The starting design is a 90-residue minibinder that lays its first helix across a largely helical site on a bacterial DUF1844 domain-containing protein.

Target sequence: MQSYALSAAECTLLHQAAGMAGDRLSRHENDAGVRVMETLIAQLETQPAKVRLSELQREVLGKMLMNISYDLLQADEDGQSALAETLAERLFEDEQGETE

Starting binder sequence: SPPPGSPAGRARRRRELRDARLYALKLIYNVEDAIVTANVAIRKLSPIADESPAAREAIKELEELKEELKEIKEELEEIAKEIRKEEKAV

Computed backbone of the complex, before any changes:
Amino acid sequence: MQSYALSAAECTLLHQAAGMAGDRLSRHENDAGVRVMETLIAQLETQPAKVRLSELQREVLGKMLMNISYDLLQADEDGQSALAETLAERLFEDEQGETE
Amino acid sequence: SPPPGSPAGRARRRRELRDARLYALKLIYNVEDAIVTANVAIRKLSPIADESPAAREAIKELEELKEELKEIKEELEEIAKEIRKEEKAV
Repeated sequence: MQSYALSAAECTLLHQAAGMAGDRLSRHENDAGVRVMETLIAQLETQPAKVRLSELQREVLGKMLMNISYDLLQADEDGQSALAETLAERLFEDEQGETE
Repeated sequence: SPPPGSPAGRARRRRELRDARLYALKLIYNVEDAIVTANVAIRKLSPIADESPAAREAIKELEELKEELKEIKEELEEIAKEIRKEEKAV
């Protein structure tokens, strides 16, 4: 588990990513994963200052955020597109690499 | 259109490369989705494979499809990496 500080815009993007992840996990018949995403969605709806994410959640959400980044670029929302990509990159990184 | 070496020309080229890279990543993640979906189908067919030649053939075809998709995924990953290198060099 890793904690992430979120701006309001990042919280909105992560909420959307969690919805997309849930839909994909449902198509894969991964019921436990769907429940994890439903819990995360409910948490994000409170607009928390930070969120705790497992390694698997980070991987799935990061991939959904990259898809969102592409969609935002097609909509000429370049600033939000860049924000989504930056957030995805934060989720892909080993946040504690130097601290052990 | 702006000269390629100008700040505006470089920004346009960077955006075009970013567009292509993000699309390649979208394709990669869709290929991953297809691989997992194929695994689900194989899992659902496996209980009846002993008694259904059609199920056995479908499982064989799904396993072959997975291997082809893995190869495509690897190629797309290399393409995305090359585009990112070009993007950073702009």

All structures and outcomes here are computed, and none has been checked by experiment.

At one end of the helix, binder R15, R18 and R21 pair with the target's acidic D76, D78 and E85. In the middle, binder L22, Y23 and K26 gather around target Y70. Farther along, the charges reverse, and binder E32 and D33 meet target K63, R24 and R27. The binder's second helix contributes R84, which reaches target E85 and E89. This design is the current lead as the rounds begin.

Round 1 makes R18L/D19N/D33Q, and predicted binding falls far short of the current lead's. Leucine at 18 touches target L73 but cannot reproduce arginine's hydrogen bonds to S69 and S81 or its salt bridge to E85. Binder Q33 still bonds to target H28 but loses the charge pairing with R24 and R27, while N19 keeps the aspartate's contacts. Lost salt bridges at both ends are the likely cost.

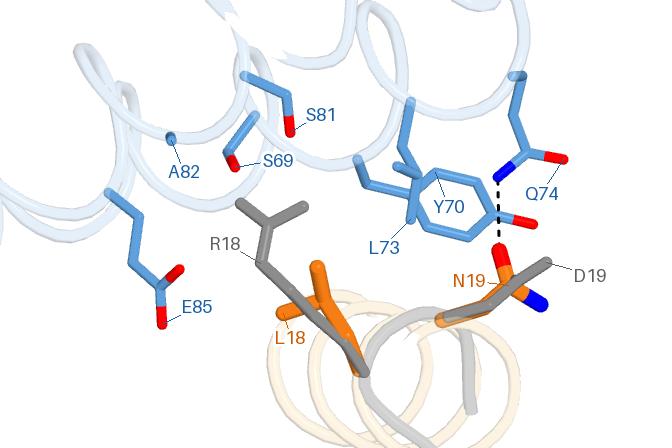
R18L and D19N near target S69, L73, Q74, S81 and E85, with old side chains gray, new ones orange and target residues blue. Each close-up shows one of several predicted models, with close polar atoms joined by dashes; some don't hold up in repeat predictions, and the text doesn't count them.

Round 2 tries L22V/Y23V/V40Y, whose modelled binding is severely impaired. Binder L22 and Y23 had rested against target Y70, and V40 against H28 and E29. The variant yields no reliable bound arrangement, so there are no new contacts to read. Short, branched valines may cover Y70 poorly, and they also favor helices less than leucine does.

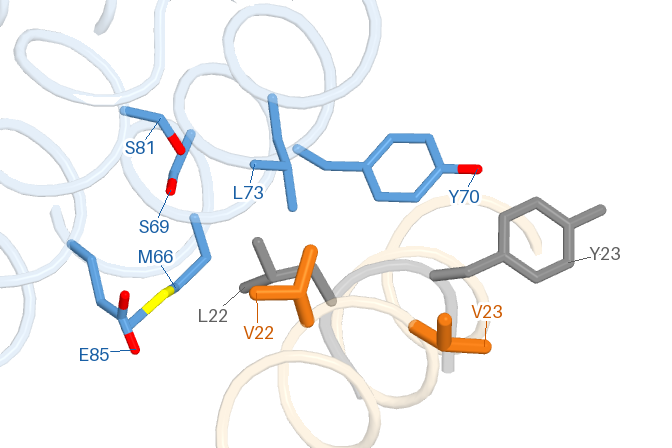
L22V and Y23V with target S69, Y70 and L73.

In round 3, D19N/L25W/V36G is predicted to make the binder more potent at binding the target. Binder L25 only grazed target M66, whereas tryptophan spreads across K63, M66 and F92, with a backbone hydrogen bond to N67. Binder N19 retains target L73 and Q74, G36 largely lets go of H28, and R15 loses its hold on L73 and D76. The large ring filling an underused hydrophobic patch is the most plausible gain, though it is not tested alone. All three substitutions carry forward in the new current lead.

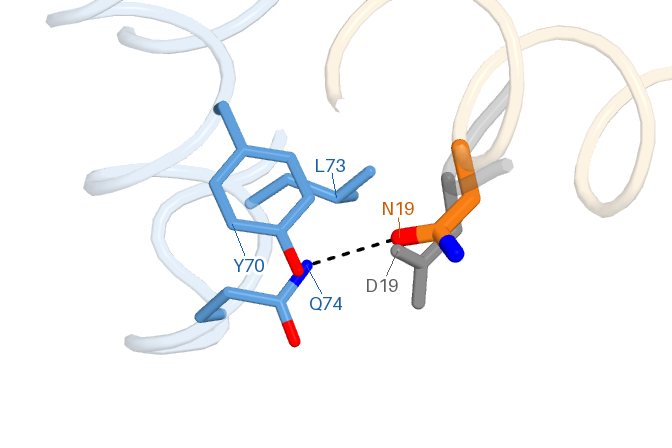
D19N beside target Y70, L73 and Q74.

Should round 4's Y23D/R43P/R84H be adopted, the target is expected to be held far more weakly. Aspartate at 23 nearly abandons target Y70. In the current lead, binder R43 engages target H28 and E29, and R84 pairs with E89; P43 makes no lasting contact, and H84 hardly reaches its partner. Proline may also distort the binding helix.

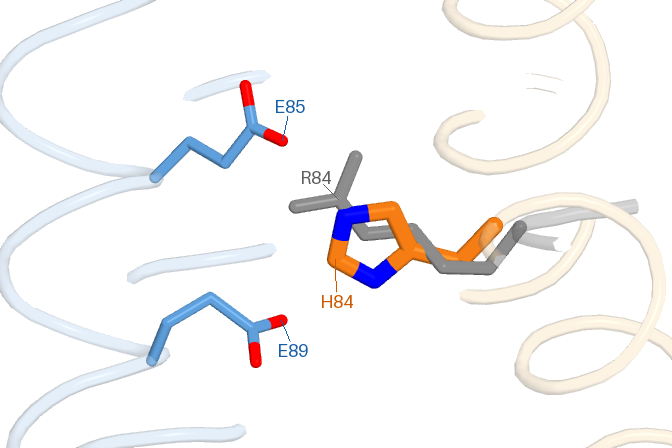
R84H near target E85 and E89.

The binder bearing L22F/E32R/R43M, in round 5, is predicted to stick much worse than the current lead. No trustworthy complex emerges, so only the old contacts offer clues. Binder E32 paired with target R24 and K63, which an arginine would probably repel. Methionine cannot replace R43's salt bridge to target E29, and phenylalanine adds bulk beside S69 and Y70.

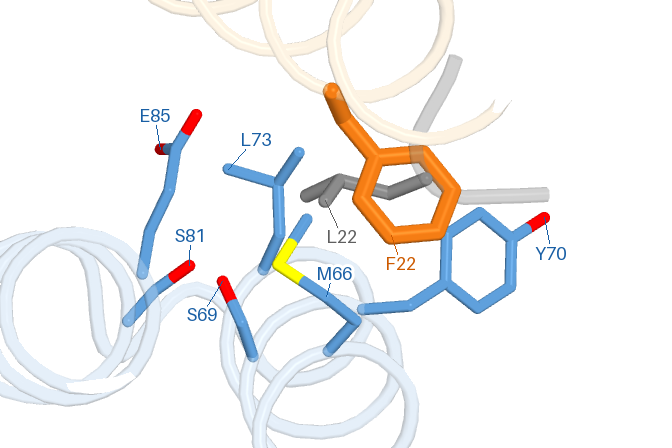
L22F with target M66, S69, Y70 and L73.

Round 6 tests K26L/Y29F/D33Q, which comes out far behind the current lead in the predictions. Leucine at 26 stays against target Y70 but gives up N67 and the salt bridge to D71. Without its hydroxyl, binder F29 loses the hydrogen bond to target R27, and its contact with M20 goes too. Binder Q33 again forfeits the charge pairing with target R27. Even similarly sized replacements can strip away useful polar contacts.

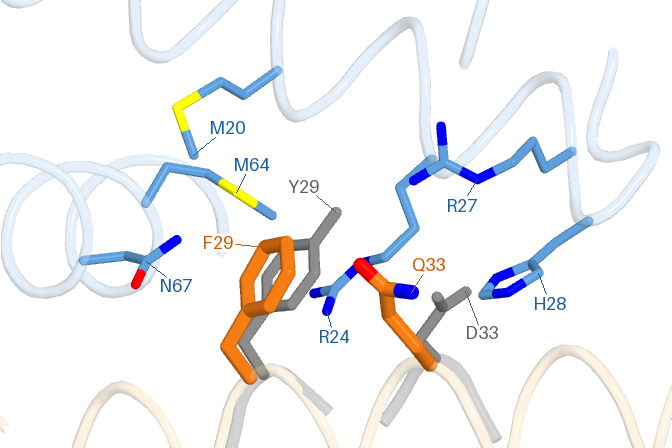
Y29F and D33Q among target M20, R24, R27, H28, M64 and N67.

In round 7, computed binding by the K26R/E32D/R43N variant resembles that of the current lead. Arginine at 26 preserves the salt bridge to target D71 and adds a hydrogen bond to N67. The shorter binder D32 keeps target K63 but not R24, and N43 disengages. Gains and losses may cancel, and R43's contacts appear dispensable in this setting. The substitutions are not kept.

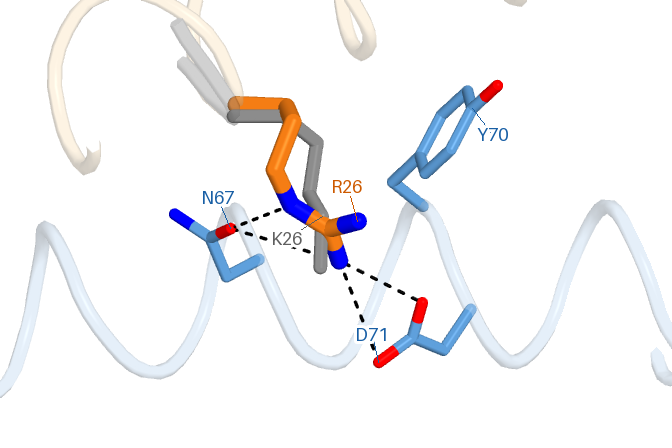
K26R with target N67, Y70 and D71.

Round 8 brings K26Q/Y29R/R43M, and predicted binding is impaired. Binder Y29 had nestled among target M20, R24, M64 and N67; arginine keeps only N67 and brings positive charge close to R27. Binder Q26 bonds to target N67 but loses D71, and M43 merely touches E29. Trading a well-seated ring for charge repulsion probably contributes.

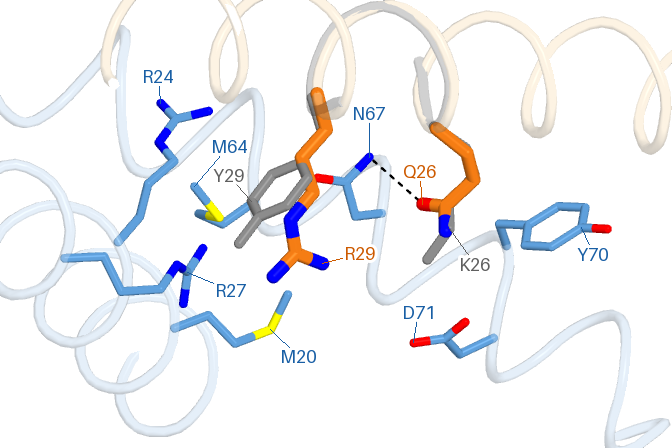
Y29R and K26Q near target R24, R27, M64, N67, Y70 and D71.

R21E/L22A/R43F, in round 9, is expected to leave the binder far less potent. Glutamate at 21 touches target M66, but turns a salt bridge with E85 into a meeting of like charges. Binder A22 retains target Y70 and loses S69, F43 finds no stable partner, and R18 sheds its hydrogen bond to S69. The acidic target patch seems poorly suited to another acid.

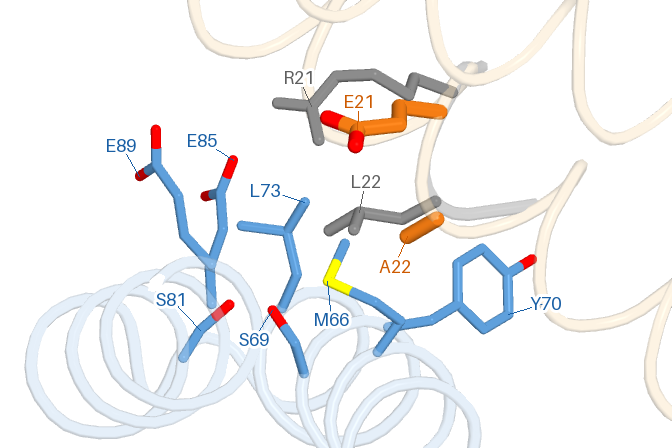
L22A and R21E near target M66, S69, Y70 and E85.

With round 10's R18Y/Y23L/R84Y, the target should be held about as tightly as before, according to the predictions. Tyrosine at 18 loses the salt bridge but keeps hydrogen bonds to target S69 and S81, reaches the A82 backbone and lies against L73 and E85. Binder L23 still covers target Y70. Binder Y84 only skims target E89, which R21 now pairs with. Reach and hydrogen bonding may therefore substitute for charge at 18. The current lead stays.

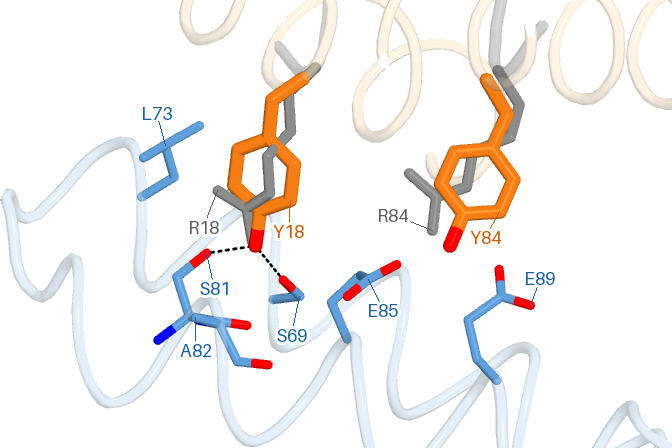
R18Y and R84Y with target S69, L73, S81, A82, E85 and E89.

In round 11, the binder bearing K26R/K73E/R84K is predicted to stick better than the current lead. Binder K73, on the second helix, sat near the like-charged target K63, and glutamate converts that repulsion into a salt bridge. Binder R26 hydrogen-bonds to the side chain and backbone of target N67 while keeping D71, and K84 preserves the pairing with E89. The charge reversal is an attractive explanation, although its share cannot be separated. All three substitutions join the current lead.

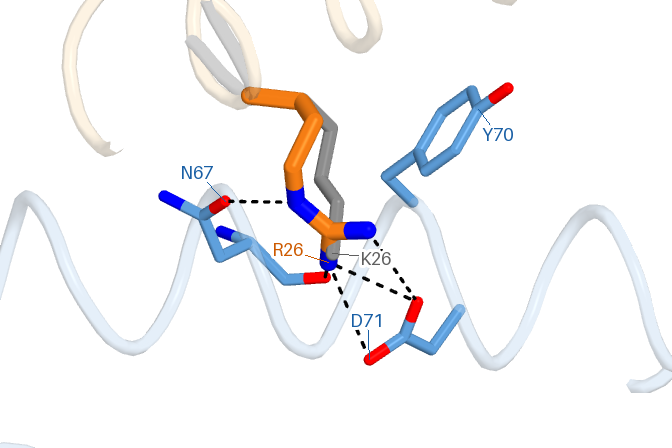
K26R beside target N67, Y70 and D71.

Round 12's R18N/L22F/T37H is expected to finish behind the current lead. Binder F22 adds contact with target M66 and L73, and H37 meets H28 more fully than threonine did. However, the short N18 loses target S69, S81 and E85, and binder R15 parts from D76 and D78. The extra packing apparently cannot repay those polar losses.

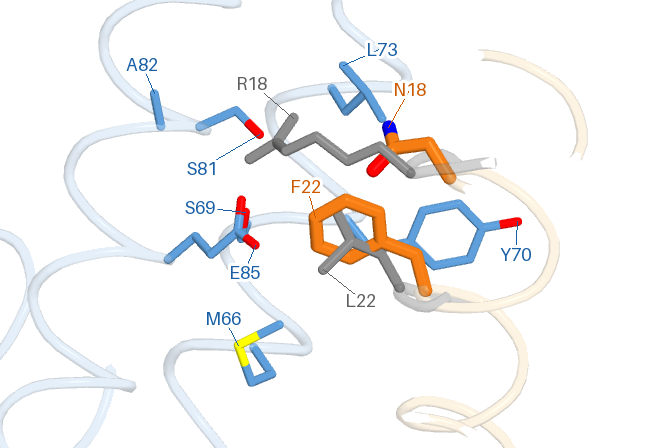
L22F and R18N near target M66, S69, Y70, L73, S81 and E85.

In round 13, predicted binding by L22S/W25V/E32N trails the current lead's by a wide margin. Valine at 25 touches only target M66, giving up tryptophan's contacts with K63, N67 and F92. Binder S22 loses target S69, and N32 offers a hydrogen bond to R24 in place of salt bridges to R24 and K63. The result fits a need for bulk at 25, though the other losses may matter as much.

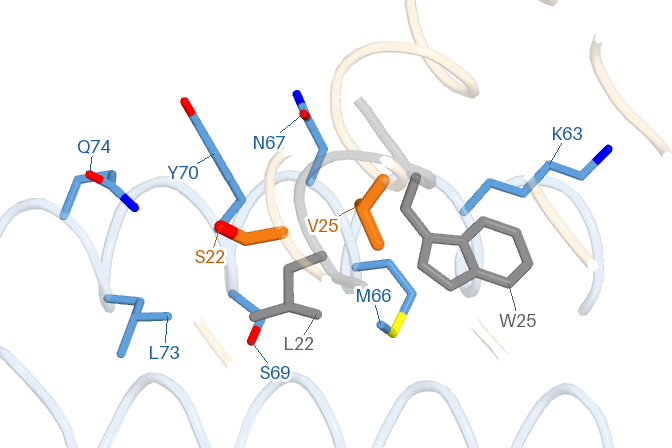
W25V and L22S near target K63, M66, N67, S69 and Y70.

Round 14 makes R18H/L22K/R26I, and modelled binding is greatly impaired. Histidine at 18 bonds to target E85 but misses S69 and S81. Binder K22 picks up target S69 and E85 through polar contacts, while I26 leans on Y70 and surrenders N67 and D71. Binder R15 also loses its salt bridges. Lysine's new partners seem insufficient to replace what the arginines supplied.

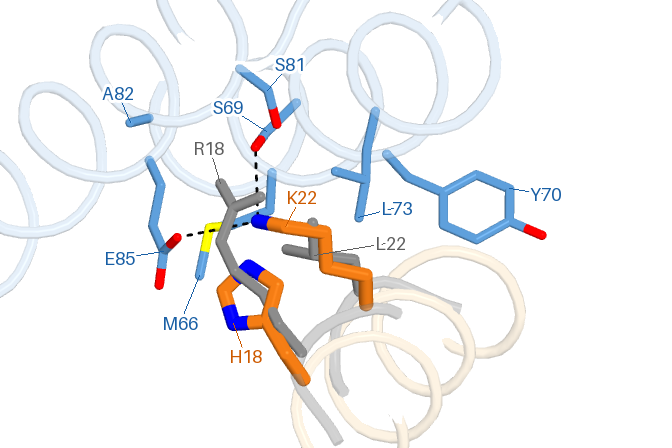
L22K and R18H with target S69, Y70, S81 and E85.

In round 15, E32K/E73R/K84G is predicted to make the binder much less potent. Lysine at 32 faces the positive target R24 and K63, which glutamate had attracted. Binder R73 no longer holds target K63, and G84 drops E89. Every substitution removes charge pairing, which probably explains the decline.

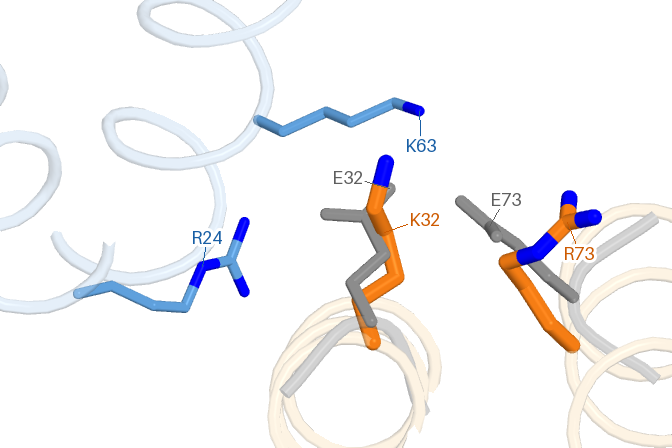
E32K and E73R near target R24 and K63.

If round 16's L22V/Y23V/R26E is adopted, the target is expected to be held much more weakly. All three new side chains touch target Y70, but V22 loses S69, and E26 loses N67 and the salt bridge to D71, whose charge it now shares. Contact with Y70 alone is evidently not enough.

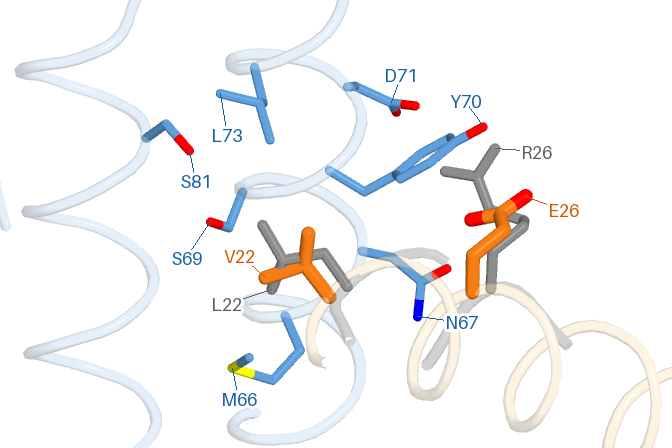
L22V and R26E with target N67, S69, Y70 and D71.

The best design overall is the lead from round 11, carrying D19N/L25W/K26R/V36G/K73E/R84K. It is predicted to bind better than the start, with a confidently modelled interface.

Final binder sequence: SPPPGSPAGRARRRRELRNARLYAWRLIYNVEDAIGTANVAIRKLSPIADESPAAREAIKELEELKEELKEIEEELEEIAKEIKKEEKAV

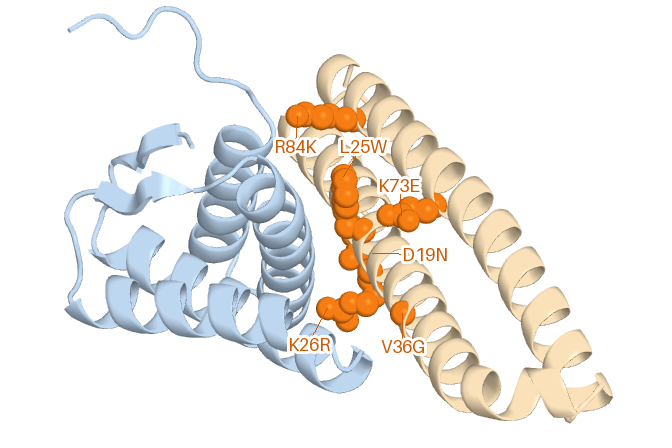
The final complex, with the target pale blue, the binder pale orange and side chains that differ from the start as orange spheres.

The predictions favor a hydrophobic center flanked by matched charges, with the caution that substitutions were always tested in groups. In the center, they favor tryptophan at binder 25 against target K63, M66 and F92, and tyrosine at 29 among target M20, R24, M64 and N67. Beside target Y70, they favor leucine at binder 22 and tyrosine or leucine at 23. Binder 18 appears to need a long hydrogen-bonding side chain, arginine or tyrosine, that reaches target S69 and S81.

Positive side chains suit binder 15, 21, 26 and 84, facing target D76 and D78, E85, D71 and E89 respectively, although 84 seems more forgiving, as does 43. Acids suit binder 32, 33, 73 and 77, facing target R24, R27 and K63. The predictions disfavor placing like charges opposite these patches, shrinking the central side chains, removing the positive charge at 26 and putting proline in the binding helix.